# Mutating an antibody Fv against a KTSC domain-containing protein

The starting design was an antibody Fv, modelled against a KTSC domain-containing protein, possibly a single domain of it.

Target sequence: MLRQLVNSRSLQSVGYDPRPGILEIEFTNGSVYQYLDVPETVYQELMAAPSHGTYFREQIRDRYPHRKAG

Starting heavy and light chains: VH: QVQLQESGPGLVKPSETLSLTCTVSGGSISGGLLSWIRQPPGKGLEWIGYIIAFEYTKYNPSLKSRVTISVDTAKNQFSLNLNSVTAADTAVYYCARRGWDYDEDTDELTQTAVWGQGTPVTVSS VL: DIVMTQSPLSLPVTPGEPASMSCRSSQSLPQYYEYTFIDWYLQKPGQSPQLLIYLASDRASGVSDRFSGSGSGTNFTLKISRVEAEDVGVYYCMQLMQSPRTFGPGTKVDIK

Folding the sequences together gives this model.
């Protein structure tokens, strides 16, 4: 999955594949997680948010099933 | 343990709106995918739709013009409205929540699903 | 819509023996990364469905390791390594790759 770098203290890069609805997040500590069942509008809102890290913690982290991918 | 219970009328007249509510107990409604599914008499299961993150909906295209799913977080409930019902909408209606738990034995998250007991609805003139 | 079919529709079983059933999709369900978007549910007599397997092969929380799922493309299999009396009911597969999410017609498992 192609990821875009973001300007955030906790998030390094963010990718989204709309066909399966998978959001992939690389954290600044090097870990990578895949979040399942994520609407495309949530990805768009994350990328447009004033703080990517705050949006992720409040709207994504505990609201979607996820797995560590690396 | 999270439990779900459907409530609403068991009999609805044709052309009227079917309204069902699912009450979540034993846990918060947050952090899950909330669905409605139905089972017509003697038949298999049909997905109606879901709501996730309290506001993002997806509906079965065959029902999309008639269906609304919504959440009331203050009451720990989510609801189904199905407009303009016909005899073909006669079914047992289930609510369901898809979530996850941390599994200490595998150090991984596993997915869970909890369904309500189902509520029979008859559409009859 | 992706049409799901199941075989056999009726599966008589003997406790202690293995059992196997299949599910077929009308279109290929591509594996995205490591995920294949197939669930398996058991609806015991008089009860609502319960999740057994998700992502084709992962057991839901609390599900016995007697249950295993596999498959790719258009063909998916659920296996029970040793059947128990409480395993009777209707087993449904469901694809959730594409809207609408669609269930198969079910395999009814009964004791011989």
């Amino acid at each position: 999955m192609l990821r875009q770098l973001v300007n955030s203290r906790s998030l390094q890069s963010v990718g989204y594949d709309p066909r399966p609805g998978i959001l992939e997040i690389e954290f600044t500590n090097g870990s990578v997680y895949q979040y399942l069942d994520v609407p495309e509008t949530v990805y768009q809102e994350l990328m447009a948010a004033p703080s990517h890290g705050t949006y992720f913690r409040e709207q994504i982290r505990d609201r979607y099933p996820h797995r560590k991918a690396g | 343990q999270v439990q779900l219970q459907e409530s609403g009328p068991g009999l609805v007249k044709p052309s009227e709106t079917l309204s069902l509510t699912c009450t979540v107990s034993g846990g918060s409604i947050s952090g899950g995918l909330l669905s409605w599914i139905r089972q017509p008499p003697g038949k298999g299961l049909e997905w109606i739709g879901y709501i996730i993150a309290f506001e993002y909906t997806k509906y079965n295209p065959s029902l999309k013009s008639r269906v609304t799913i919504s959440v009331d977080t203050a009451k720990n409930q989510f609801s189904l409205n199905l407009n303009s019902v016909t005899a073909a909408d006669t079914a047992v209606y289930y609510c369901a929540r898809r979530g996850w738990d941390y599994d200490e034995d595998t150090d991984e998250l596993t997915q869970t699903a909890v369904w309500g007991q189902g509520t029979p609805v008859t559409v009859s003139s | 819509d992706i049409v799901m079919t199941q075989s056999p529709l009726s599966l008589p079983v003997t406790p202690g023996e293995p059992a196997s059933m299949s599910c077929r999709s009308s279109q290929s369900l591509p594996q995205y990364y490591e995920y294949t978007f197939i669930d398996w549910y058991l609806q015991k007599p008089g009860q609502s469905p319960q999740l057994l397997i998700y992502l084709a092969s992962d057991r839901a929380s609390g599900v016995s390791d007697r249950f295993s799922g596999s498959g790719s493309g258009t063909n998916f299999t659920l296996k029970i390594s040793r059947v128990e009396a409480e395993d009777v009911g209707v087993y449904y597969c469901m694809q959730l790759m594409q809207s609408p999410r669609t269930f198969g017609p079910g395999t009814k498992v009964d004791i011989k």

The heavy chain sat mainly over target D62 to H66 and D37 to E45. The light chain laid aromatic side chains near target D17 to I22 and Q34, and formed salt bridges with target D37 and R67. Numbering is sequential along each chain.

Every structure and effect described here came from computational prediction of the interface, not from measurement. Each candidate was built from the best design so far, called the working design, and compared with it.

## Heavy W100A

Placed in the working design, heavy W100A appeared highly unfavorable to predicted binding. This CDR-H3 tryptophan had lain against target D62, R63, Y64 and P65. With alanine, no reliable pose emerged, perhaps because a methyl group could not replace that broad surface.

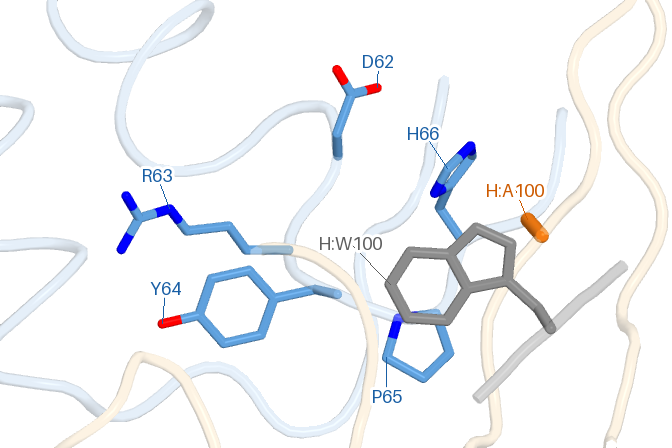
Heavy W100A beside target D62 to H66, with the old side chain gray, the new one orange and target residues blue. Throughout, dashed lines are the polar contacts of just the one model drawn; a bond that most other predictions lack is treated as absent in the text.

## Light Y32R

The light Y32R candidate was predicted to be the weaker binder. The CDR-L1 tyrosine had rested on target R19 and P20. Arginine left the placement uncertain, plausibly because it removed a ring and brought positive charge near target R19.

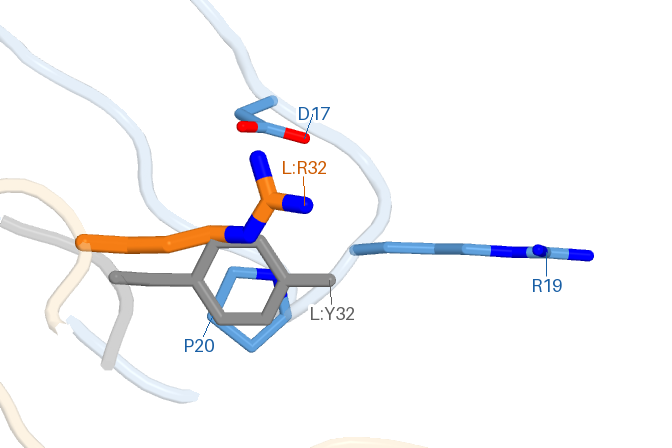
Light Y32R with target D17, R19 and P20.

## Light Y33R

Light Y33R was predicted to bind much less strongly than the working design. This tyrosine had touched target M1 and hydrogen-bonded to target D17. Although arginine can pair with aspartate, the complex had no dependable pose, suggesting that the ring's shape mattered.

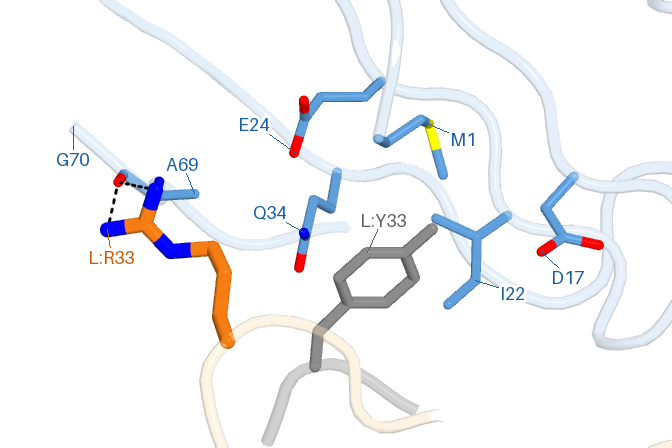
Light Y33R with target residues including M1, D17 and E24.

## Heavy I52T

With heavy I52T, modelled association was strongly disfavored. The CDR-H2 isoleucine had packed against target Y64. Threonine is also branched, but smaller and more polar. The model could not settle on a pose, consistent with a need for nonpolar contact here.

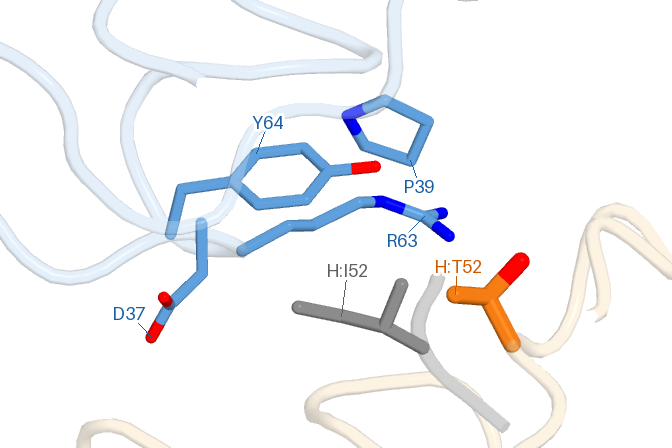
Heavy I52T with target D37, P39, R63 and Y64.

## Light Y35D

Light Y35D reduced predicted engagement of the target. This CDR-L1 tyrosine had contacted target I22, Q34, L36 and R67 and hydrogen-bonded to Q34. Aspartate gave no trustworthy pose, probably being too short and polar to cover that patch.

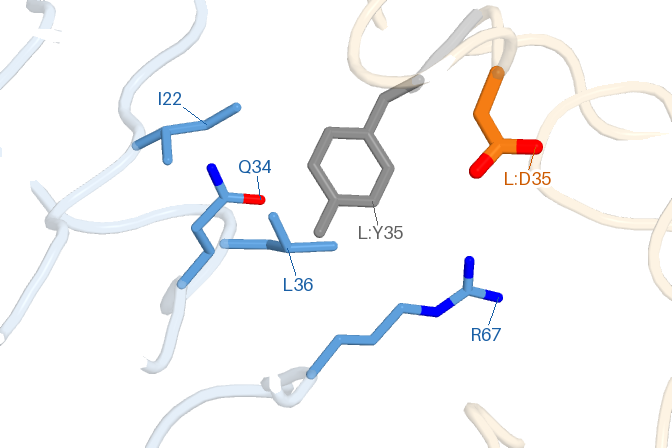
Light Y35D, laid onto the earlier design's pose, with target I22, Q34, L36 and R67.

## Light E34D

Light E34D proved highly favorable to predicted binding and entered the working design. The CDR-L1 glutamate had made no consistent contact, whereas aspartate formed a salt bridge with target R67. The shorter side chain presumably held the same charge in a better place.

Other contacts shifted too. Heavy L109 reached target R67, heavy G32 gained a backbone hydrogen bond with target R63, and light Y32 took over from light Y33 in bonding to target D17. Heavy Y56 lost its bond to target E45.

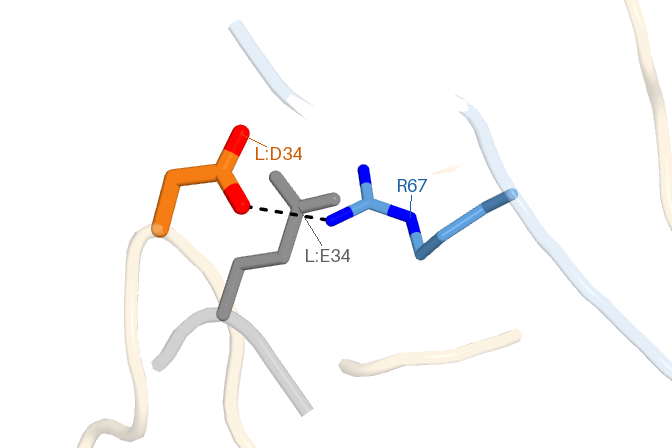
Light E34D with target R67.

## Light Y35G

The light Y35G candidate was a far weaker binder in the prediction. Glycine gave up the tyrosine's hydrogen bond to target Q34 and its packing on Q34 and R67, and several heavy-chain contacts with target R63 also disappeared. As with aspartate, the missing ring was a likely cause.

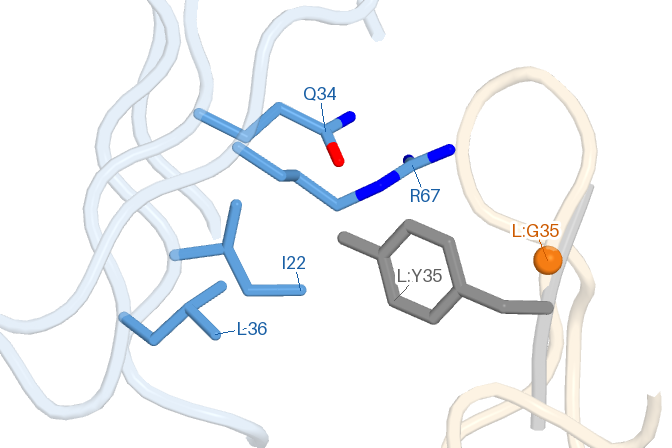
Light Y35G with target I22, Q34, L36 and R67.

## Heavy W100S

Heavy W100S was predicted to bind about as strongly as the working design and was not kept. Serine lost the packing on target D62 to Y64, but still touched target P65 and H66 and hydrogen-bonded to the H66 backbone. Heavy S30, G31 and Q111 also gained bonds to the target backbone.

These polar contacts may have compensated for the ring. Alanine had been tried before light E34D was present, so the contrast could reflect either the hydroxyl or the changed background.

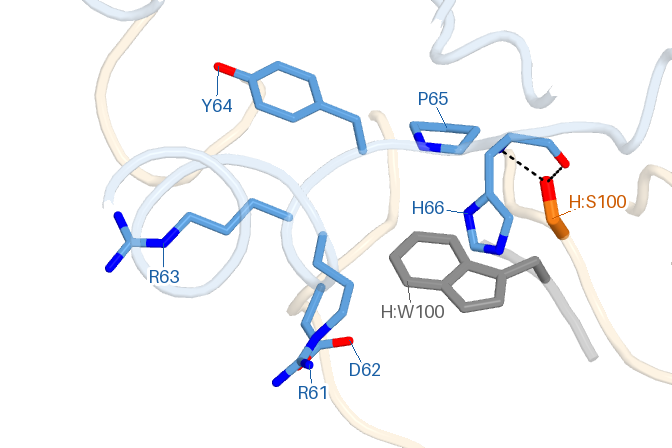
Heavy W100S with target R61 to H66.

## Heavy I52D

For the candidate carrying heavy I52D, computed association was heavily disfavored. No convincing pose remained once aspartate replaced the isoleucine against target Y64. Like threonine, it probably offered too little hydrophobic surface, and burying its charge may have added a cost.

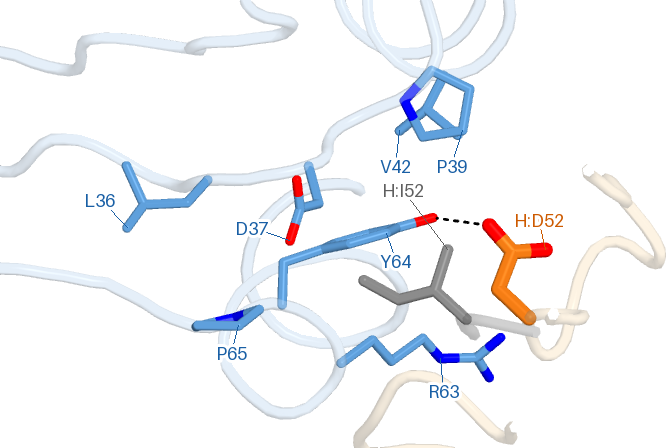
Heavy I52D with target residues including D37, P39 and Y64.

## Light D34H

Light D34H sharply reduced predicted engagement. Histidine lost the salt bridge to target R67 and found no stable partner, while light Y32 and Y33 returned toward their starting contacts. Together with the glutamate result, this suggested that the site needed both negative charge and short reach.

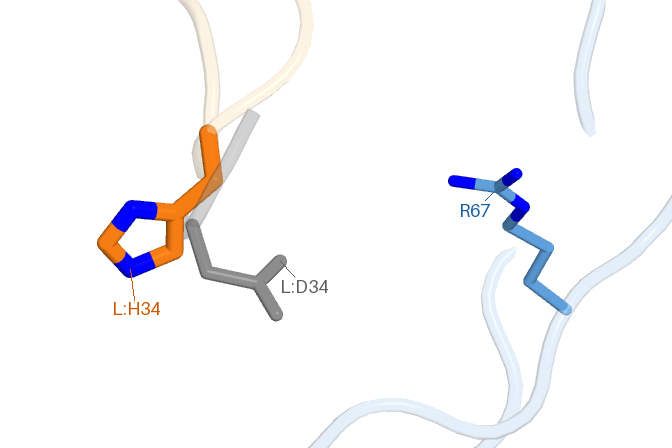
Light D34H with target R67.

## Light M97F

Light M97F seemed inconsequential for predicted binding and was not adopted. At this CDR-L3 position, phenylalanine lay against target R19 and P20 just as methionine had, so a ring alone apparently added little. Some heavy-chain contacts with target R63 and R67 dropped away without an evident penalty.

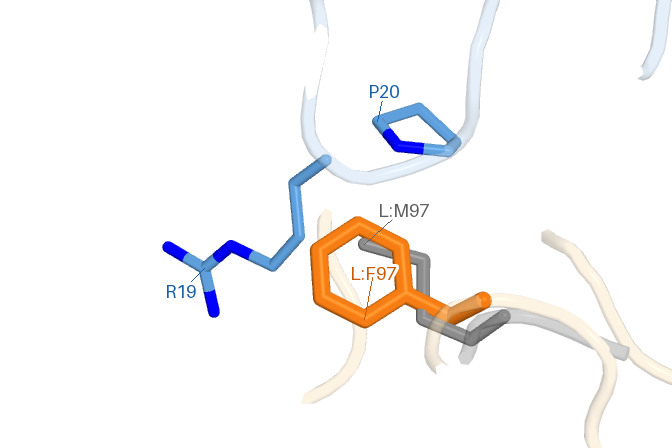
Light M97F with target R19 and P20.

## Heavy A53W

The heavy A53W candidate was predicted to be a much weaker binder. The CDR-H2 alanine had fitted against target R63 and Y64. Tryptophan yielded no clear binding arrangement, probably because there was no room for its bulk.

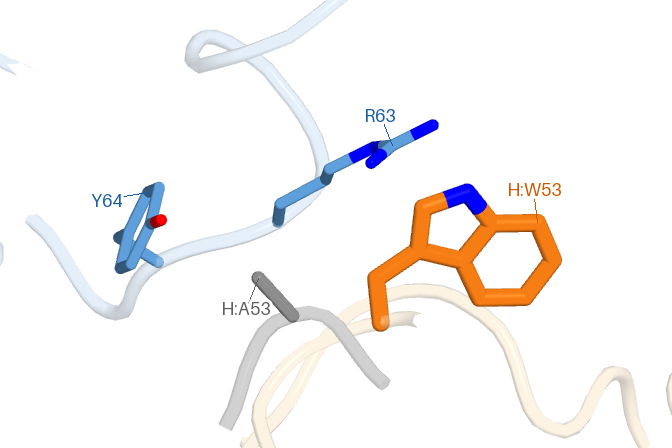
Heavy A53W with target R63 and Y64.

## Heavy W100K + light Y35L + light Q98E

This candidate was expected to bind far less strongly than the working design. Heavy K100 contacted and hydrogen-bonded to target H66 but abandoned target D62 to P65. Light L35 packed on target I22, Q34 and R67, yet lacked the hydroxyl that had bonded to Q34. In CDR-L3, light E98 lost glutamine's faint touch on target R19. Since the mutations came together, none could be blamed individually.

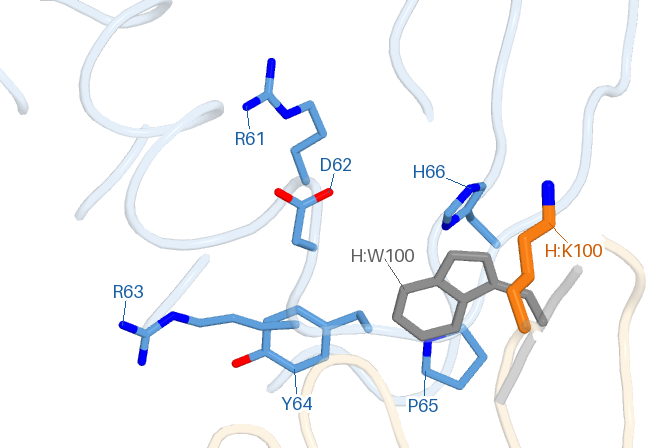
Heavy W100K with target R61 to H66.

## Heavy L109S

With heavy L109S, predicted association was favored, and the mutation joined light E34D in the working design. The CDR-H3 leucine had leaned on target H66 and R67. Serine instead touched target P65 and hydrogen-bonded to the H66 backbone through both its own backbone and its side chain.

A small polar residue may have let the loop approach this strand edge more closely. Heavy Y102 also gained contact with target H66, while heavy A53 left target R63 and Y64.

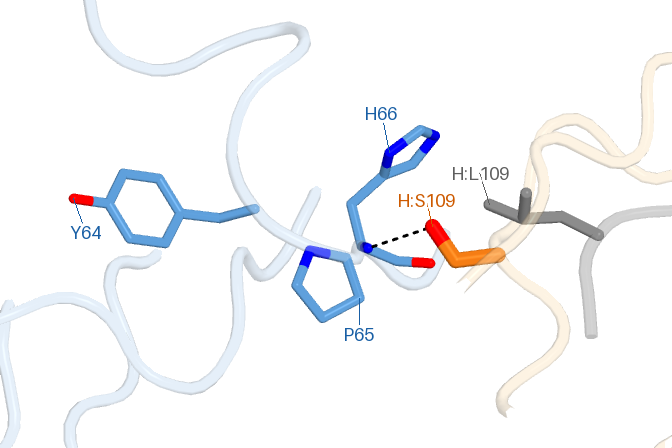
Heavy L109S, with the old binder laid onto the new pose, beside target Y64, P65 and H66.

## Light F37T

Light F37T greatly lowered computed engagement. The CDR-L1 phenylalanine had covered target P20 and I22, which threonine only grazed. The salt bridges from light D34 and heavy E108 to target R67 vanished, as did the bond from light Y35 to target Q34. The ring may therefore have steadied the surrounding interface.

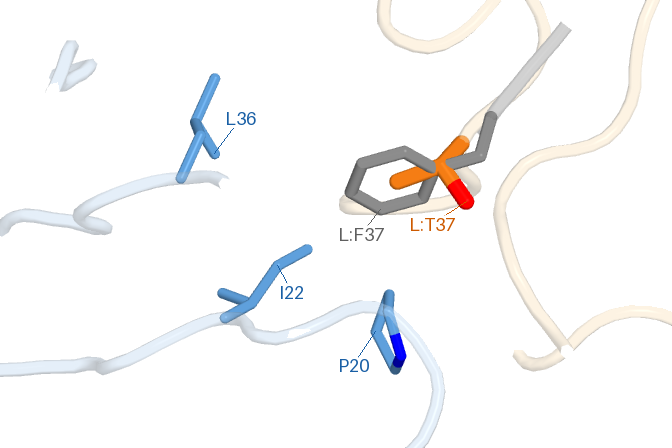
Light F37T with target P20, I22 and L36.

## Heavy R98K + heavy T106S + light M97Y

Together, these mutations were favorable to predicted binding, and all were carried forward. In CDR-H3, heavy K98 formed a salt bridge with target D37, where arginine had made no lasting contact. Heavy position 106 stayed off the target with either residue. Light Y97 kept the packing on target R19 and P20 and added a hydrogen bond to R19, which phenylalanine had not made. The new polar contacts could explain the gain, but no candidate isolated any of these mutations.

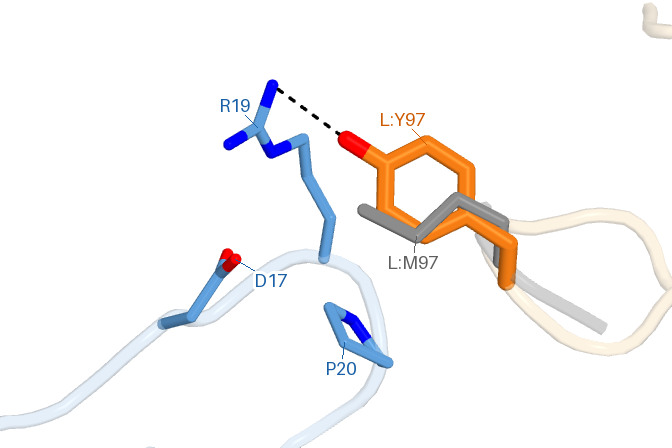
Light M97Y with target D17, R19 and P20.

## The final design

The best design overall carried light E34D + light M97Y + heavy R98K + heavy T106S + heavy L109S. It was predicted to bind far more strongly than the starting design, with a confidently modelled interface.

Final heavy and light chains: VH: QVQLQESGPGLVKPSETLSLTCTVSGGSISGGLLSWIRQPPGKGLEWIGYIIAFEYTKYNPSLKSRVTISVDTAKNQFSLNLNSVTAADTAVYYCARKGWDYDEDSDESTQTAVWGQGTPVTVSS VL: DIVMTQSPLSLPVTPGEPASMSCRSSQSLPQYYDYTFIDWYLQKPGQSPQLLIYLASDRASGVSDRFSGSGSGTNFTLKISRVEAEDVGVYYCMQLYQSPRTFGPGTKVDIK

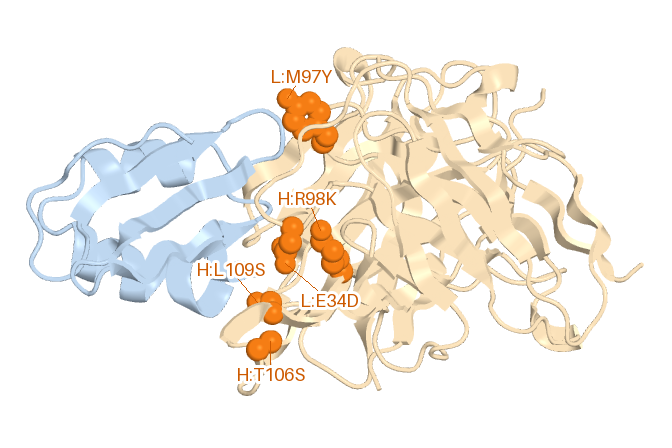
The whole final complex, with the target pale blue, the binder pale orange and side chains that differ from the start as orange spheres.

## What this target wants from a binder

The predictions favored acidic side chains around target R67, especially a short aspartate at light 34, accompanied in the final model by light D58 and heavy E108. Target D37 was met by positive charges from light R101 and heavy K98, though the lysine was only tried in combination.

They also favored aromatic rings at light 32, 33, 35 and 37, over the surface spanning target D17 to I22, Q34 and L36, and hydrophobic isoleucine at heavy 52 against target Y64. Along the target H66 backbone, a small hydrogen-bonding serine suited heavy 109. Heavy 100 accepted tryptophan or, with light D34 present, serine. Light 97 accommodated methionine, phenylalanine or tyrosine.

The changes to avoid, by these predictions, were arginine at light 32 or 33, small residues at light 35 or 37, glutamate or histidine at light 34, polar residues at heavy 52, great bulk at heavy 53 and, at least in the starting design, alanine at heavy 100.